Researcher: Which surface does this nanobody cover on its target, small ribosomal subunit protein eS24 from Candidatus Methanollivieraceae?

Target: MNIEILEKRKNGLLGREEIRFRVEHDGATPKREEVVKKLVSILGAEEKLLILDSLKTGHGKREAMGYAKIYDDEETLKDVERIKEEGKDDVNK

Starting nanobody: QVQLQESGGGLVQPGGSLRLSCAASGDTSNILAVGWYRQAPGHQRELVAVKRSLSTPKYTESVKGRFTISRDNARKMVYLQMNSLKPEDTAVYYCNAVKYVYDYGEPYEQYYWGQGTQVTVSS

Predicted complex (target, then binder):
């Protein structure tokens, strides 16, 4: 499995780096846990601060497109991600 | 839609104080963070202070101990108290906010900026 970082953007307001990446795989679709471990190794990040937001495999392709967020600290991660989930509940009502 | 309007800028002597205000209007639900950026001539816009919903405020190093961000949710206001002002604090100050928007697809972040207010610190 090979990971290519396509874009790294610092988001000061949300206290995170935003990572767009491509996964190339020659076998079965990669597990999210394996992608996360590879990402933290490549980026020099802490796994507990990384959120793998999406990993979407193209139909019939041996590649996936991913979006990951690396927060500055756990407090910020918990704050921002909690509000995201709470807002979903409001819309669904 | 959120609209942001700054006020409180002006000309002040070194060592003086100013309080910037940012009034928010519109749908302010699901705001993740509010903050202040500044931009001096010939420089990139830089983050000065940020308040996230449940977290303690964070500041850029050059303003720690001098600036205080605060938020009044009932009045939909964000403030930046600026003390011990220095000539290097001269800039246009922008209020900034981000919220999640949910419209039956994947939620996304939407960013809002004010028009800016000039702060000039000069003797």

Modeller: It covers a loop bearing Gly12, Leu13 and Leu14, the adjoining strand residues, and a helical stretch from Glu75 to Val91 that mixes charged and hydrophobic side chains. All structures and outcomes here are computed, not measured. Nanobody numbering runs sequentially along the chain, and each variant is compared with the parent, the best design so far.

Researcher: In the binder's CDR2, Leu54 lies against target Asp79 and Arg82, and its backbone hydrogen-bonds to Asp79. What does Leu54Gly do?

Modeller: The modelled interaction gets weaker. Glycine only grazes Asp79, and the backbone bond from binder Ser55 to that residue also goes. A side chain here probably steadies CDR2 against the helix.

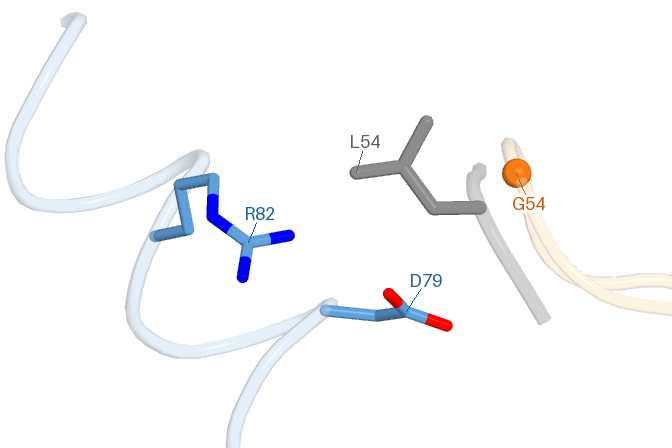
Leu54Gly near target Asp79 and Arg82, with the old side chain in gray, the new in orange and target residues in blue. In every panel, a dashed line is a polar contact in that particular model; a bond that most other predictions lack is treated as absent in the text.

Researcher: And Leu54Arg, replacing the same leucine?

Modeller: This variant is more likely to bind, by the model, and becomes the parent. Arginine keeps the backbone bond and packing with target Asp79 and adds a salt bridge to Glu86. Its length and positive charge seem to suit this acidic patch.

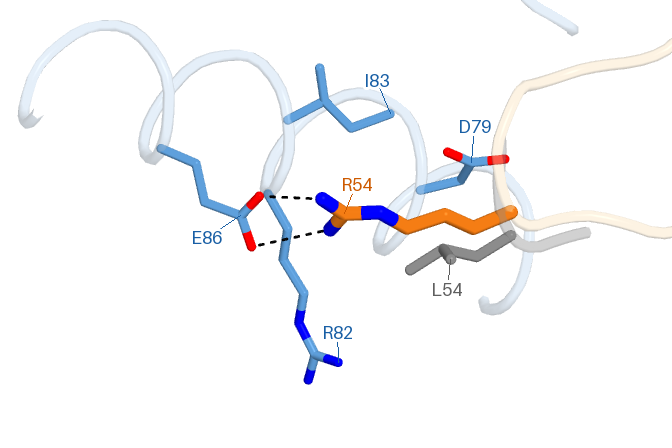
Leu54Arg with target Asp79, Arg82, Ile83 and Glu86.

Researcher: Binder Ser55 touches target Glu75 and hydrogen-bonds to Asp79 through both backbone and side chain. What about Ser55Ala?

Modeller: The modelled interaction weakens. Alanine makes neither bond, and binder Lys58 loses its salt bridge to target Glu75. The hydroxyl apparently helps anchor this turn.

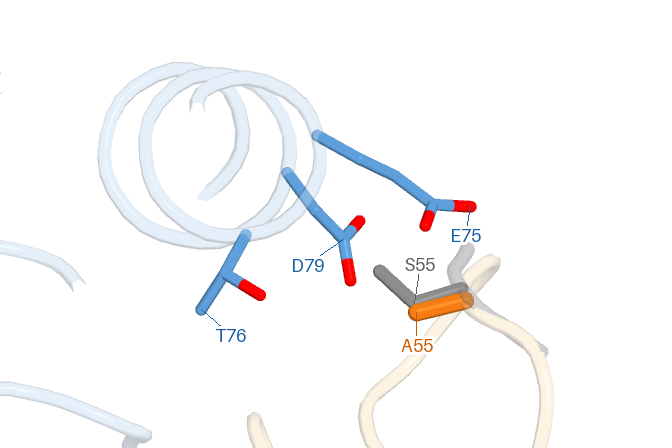
Ser55Ala with target Glu75, Thr76 and Asp79.

Researcher: Gly35, at the end of the binder's CDR1, just brushes target Leu13. How does Gly35Val fare?

Modeller: It is far less likely to bind, by the model. No reliable pose emerges, so the explanation is tentative, but valine may fill space that Leu13 needs.

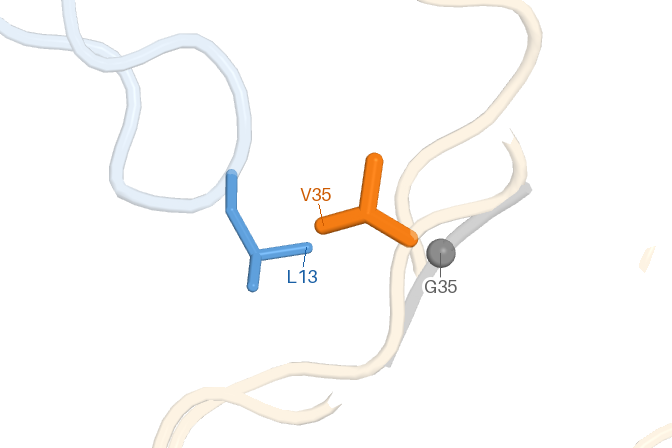
Gly35Val laid onto the parent's pose, beside target Leu13.

Researcher: Arg52 in CDR2 hydrogen-bonds to the target backbone at Gly12 and Leu13 and rests on Leu14 and Thr76. What happens with Arg52Thr?

Modeller: The modelled interaction is weaker. Threonine bonds to target Asp79 and touches Val80, but gives up both bonds to the loop, probably being too short to reach it.

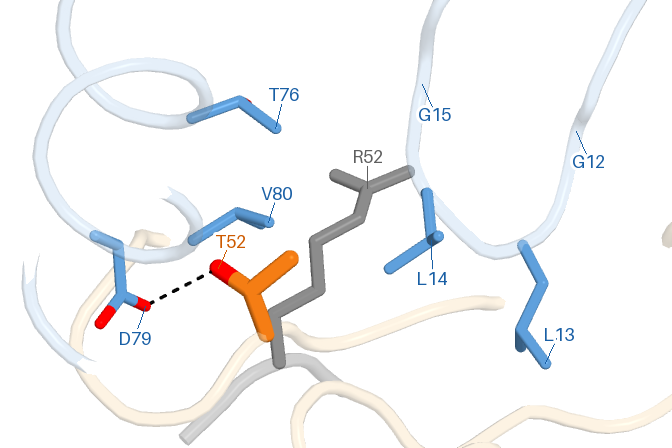
Arg52Thr with target Gly12, Leu13, Leu14, Thr76, Asp79 and Val80.

Researcher: Nearby, binder Val50 sits against target Leu13. And Val50Thr?

Modeller: By the model, binding becomes less likely. Threonine gains a hydrogen bond to the Leu13 backbone, but that may not repay putting a polar group beside a leucine side chain.

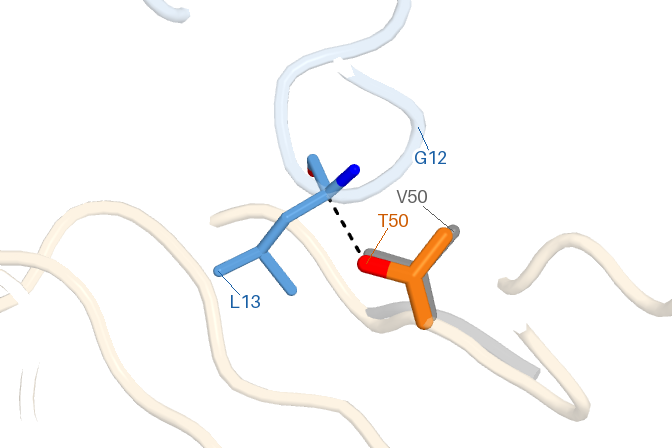
Val50Thr with target Gly12 and Leu13.

Researcher: What about Ser55Asp, replacing the serine that bonds to target Asp79?

Modeller: That weakens the modelled interaction. Aspartate bonds to target Thr76, but loses the Asp79 bonds and brings negative charge close to Glu75 and Asp79, where repulsion is likely.

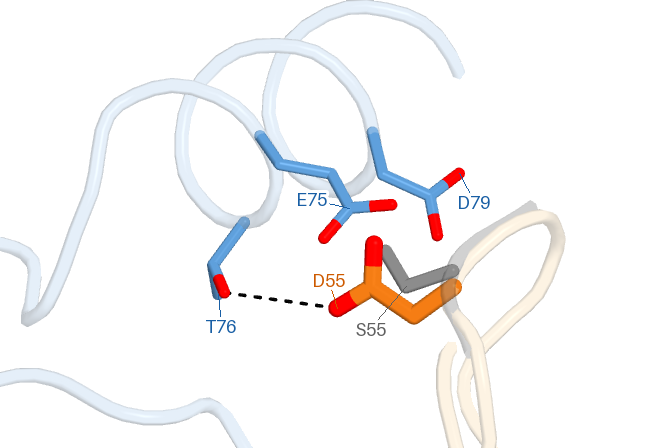
Ser55Asp with target Glu75, Thr76 and Asp79.

Researcher: In CDR3, Val98 contacts target Leu13 and Leu14. What does Val98Ala do?

Modeller: The modelled interaction gets stronger, and this change joins Leu54Arg in the parent. Alanine hardly touches either leucine, but binder Tyr111 now packs against Leu14. The smaller residue may let the ring settle closer.

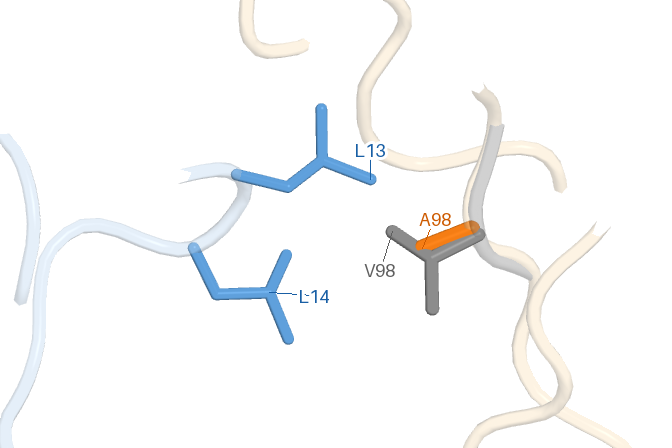
Val98Ala with target Leu13 and Leu14.

Researcher: Ser53 in CDR2 now only skims target Asp79 and Ile83. How about Ser53Lys?

Modeller: The modelled interaction is about the same, so the parent stays. Lysine lies along Ile83 without forming a salt bridge, and that contact seems to add little.

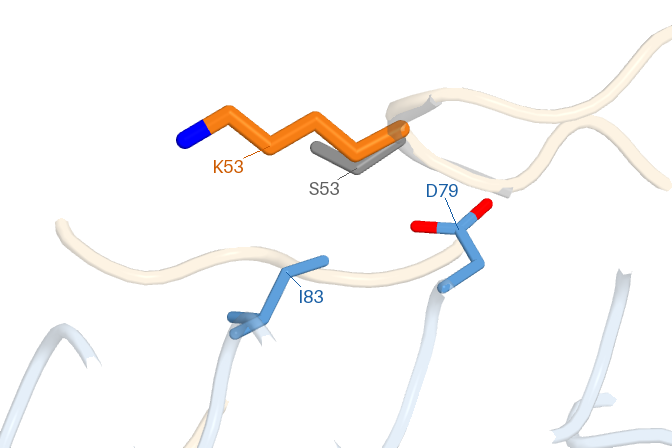
Ser53Lys with target Asp79 and Ile83.

Researcher: And Ser55Arg, where the serine faces target Glu75 and Asp79?

Modeller: It is less likely to bind, by the model. Arginine forms a salt bridge with Asp79, but binder Arg54 loses its backbone bond to Asp79 and its bridge to Glu86. Taken with alanine and aspartate, this suggests the position needs a small, neutral hydrogen-bond donor.

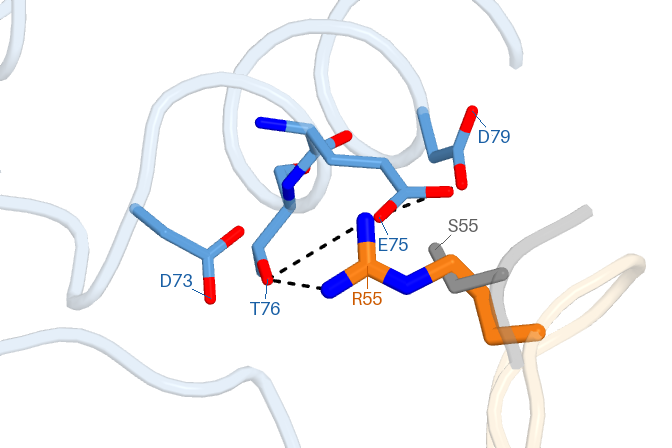
Ser55Arg with target Asp73, Glu75, Thr76 and Asp79.

Researcher: Tyr111 in CDR3 hydrogen-bonds to target Asn11 and covers Leu13 and Leu14. What follows from Tyr111Leu?

Modeller: A weaker modelled interaction. Leucine scarcely reaches Asn11 or Leu13, so the hydroxyl and the broad ring probably both contribute.

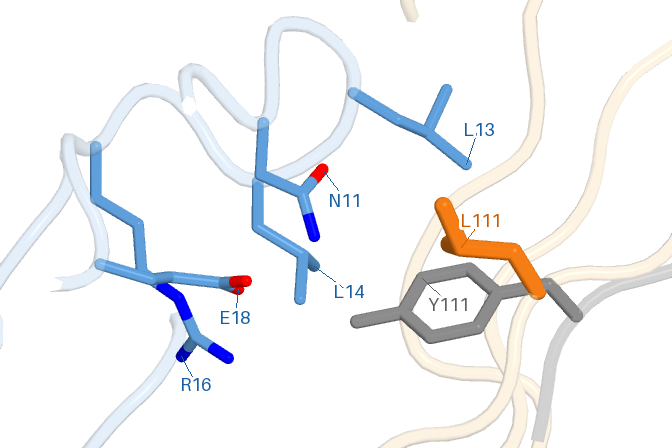
Tyr111Leu with target Asn11, Leu13, Leu14, Arg16 and Glu18.

Researcher: What about Arg52Pro, replacing the arginine that bonds to the target loop?

Modeller: Binding is less likely, by the model. Proline makes only glancing contact with target Asp79. Like threonine, it loses the loop bonds, which points to arginine's reach and donor groups.

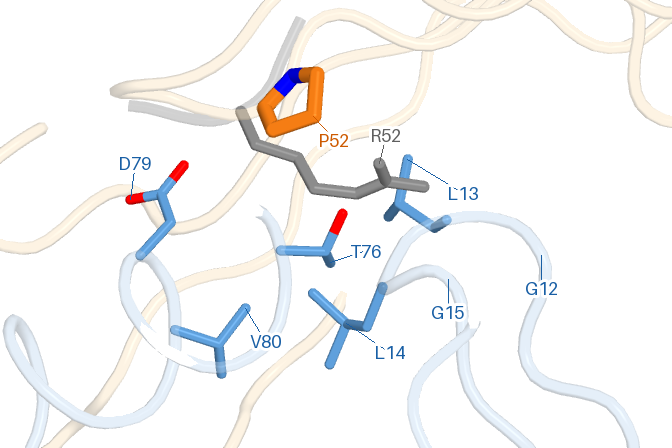
Arg52Pro with target Gly12, Leu13, Leu14, Thr76, Asp79 and Val80.

Researcher: Leu32 in CDR1 nestles among target Leu14, Val80 and Ile83. How does Leu32Arg compare?

Modeller: The modelled interaction weakens. Arginine keeps only the Ile83 contact, and a charged group is presumably a poor match for this hydrophobic patch between loop and helix.

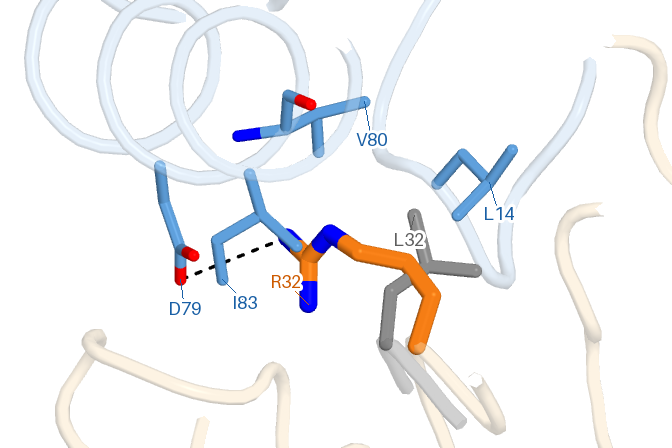
Leu32Arg with target Leu14, Asp79, Val80 and Ile83.

Researcher: Asn96 in CDR3 is now at the edge of contact with target Leu13. And Asn96Lys?

Modeller: It is about as likely to bind as the parent, by the model, and is not kept. Lysine packs against Leu13, but its charge finds no target partner, which may explain the tie.

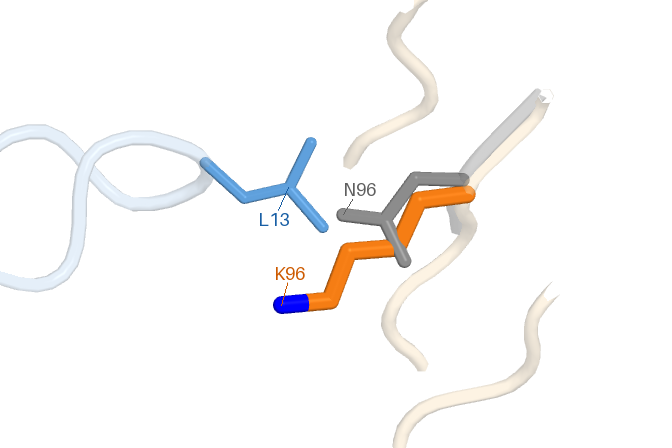
Asn96Lys with target Leu13.

Researcher: Ala33 in CDR1 also touches target Leu13. What does Ala33Pro do?

Modeller: The modelled interaction gets weaker. Proline contacts both Leu13 and Leu14, but binder Leu32 loses target Leu14 and Val80, and binder Tyr100 loses its bond to Val80. The added bulk seems to displace useful neighbours.

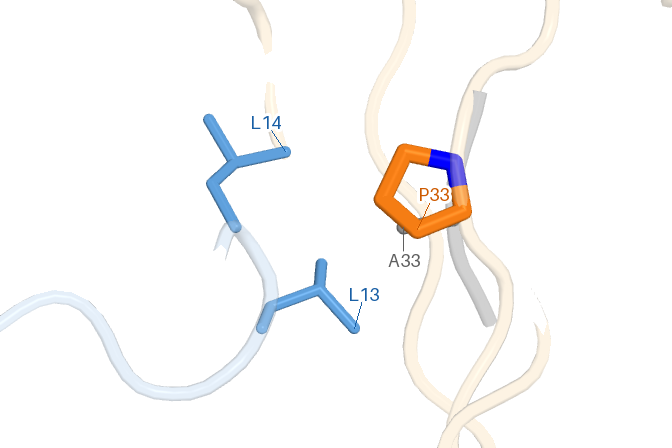
Ala33Pro with target Leu13 and Leu14.

Researcher: And Ala33Ile, replacing that same alanine?

Modeller: The variant is much less likely to bind, by the model. Isoleucine also reaches both target leucines, with the same losses at binder Leu32 and Tyr100. Crowding again seems likely, though the contacts alone don't explain the larger drop.

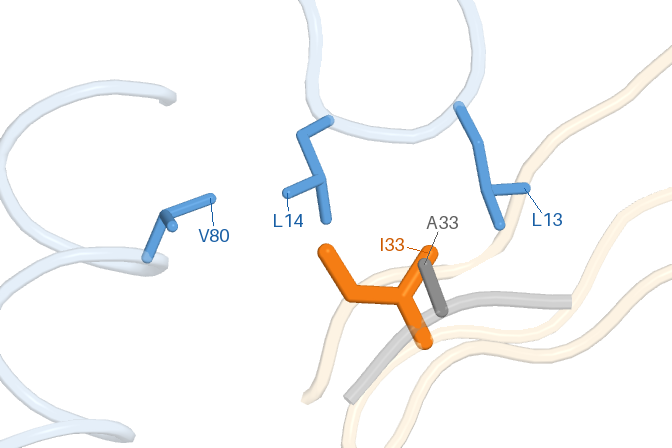
Ala33Ile with target Leu13, Leu14 and Val80.

Researcher: Tyr100 in CDR3 lies on target Ile83 and Lys84 and hydrogen-bonds to the Val80 backbone. What about Tyr100Phe?

Modeller: The modelled interaction is weaker. The ring still packs, but the Val80 bond is gone, as are binder Tyr102's bond to target Ile83 and binder Glu106's salt bridge to target Lys88. The hydroxyl probably helps position CDR3 on the helix.

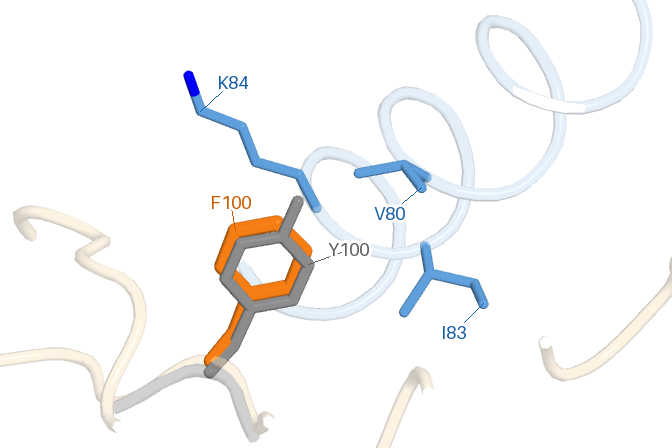
Tyr100Phe with target Val80, Ile83 and Lys84.

Researcher: Which design is best overall?

Modeller: Leu54Arg+Val98Ala. By the model, it is far more likely to bind than the starting nanobody, although confidence in its predicted interface is moderate.

Final nanobody: QVQLQESGGGLVQPGGSLRLSCAASGDTSNILAVGWYRQAPGHQRELVAVKRSRSTPKYTESVKGRFTISRDNARKMVYLQMNSLKPEDTAVYYCNAAKYVYDYGEPYEQYYWGQGTQVTVSS

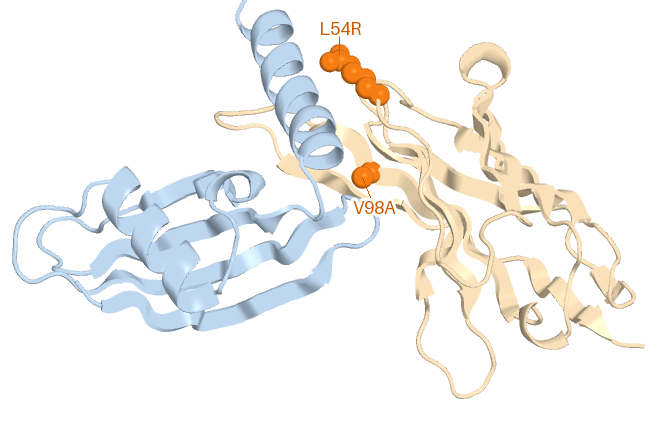
The final complex, with the target in pale blue, the binder in pale orange and the Leu54Arg+Val98Ala side chains as orange spheres.

Researcher: So what does this target want from a binder?

Modeller: The predictions favor a close fit around target Leu13 and Leu14. On the binder, that means small residues at 33, 35 and 98, hydrophobic Leu32 and Val50, and Arg52 and Tyr111 hydrogen-bonding to the loop and the adjoining strand.

Along the target helix, they favor binder Arg54 reaching Glu86, Ser55 bonding to Asp79, and the Tyr100 hydroxyl meeting the Val80 backbone. Lysine at binder position 53 or 96 makes little predicted difference.

They disfavor bulk at binder positions 33 and 35, polar or charged replacements for Leu32 and Val50, and either charge at 55. A new contact appears worth little when it costs the ones around it.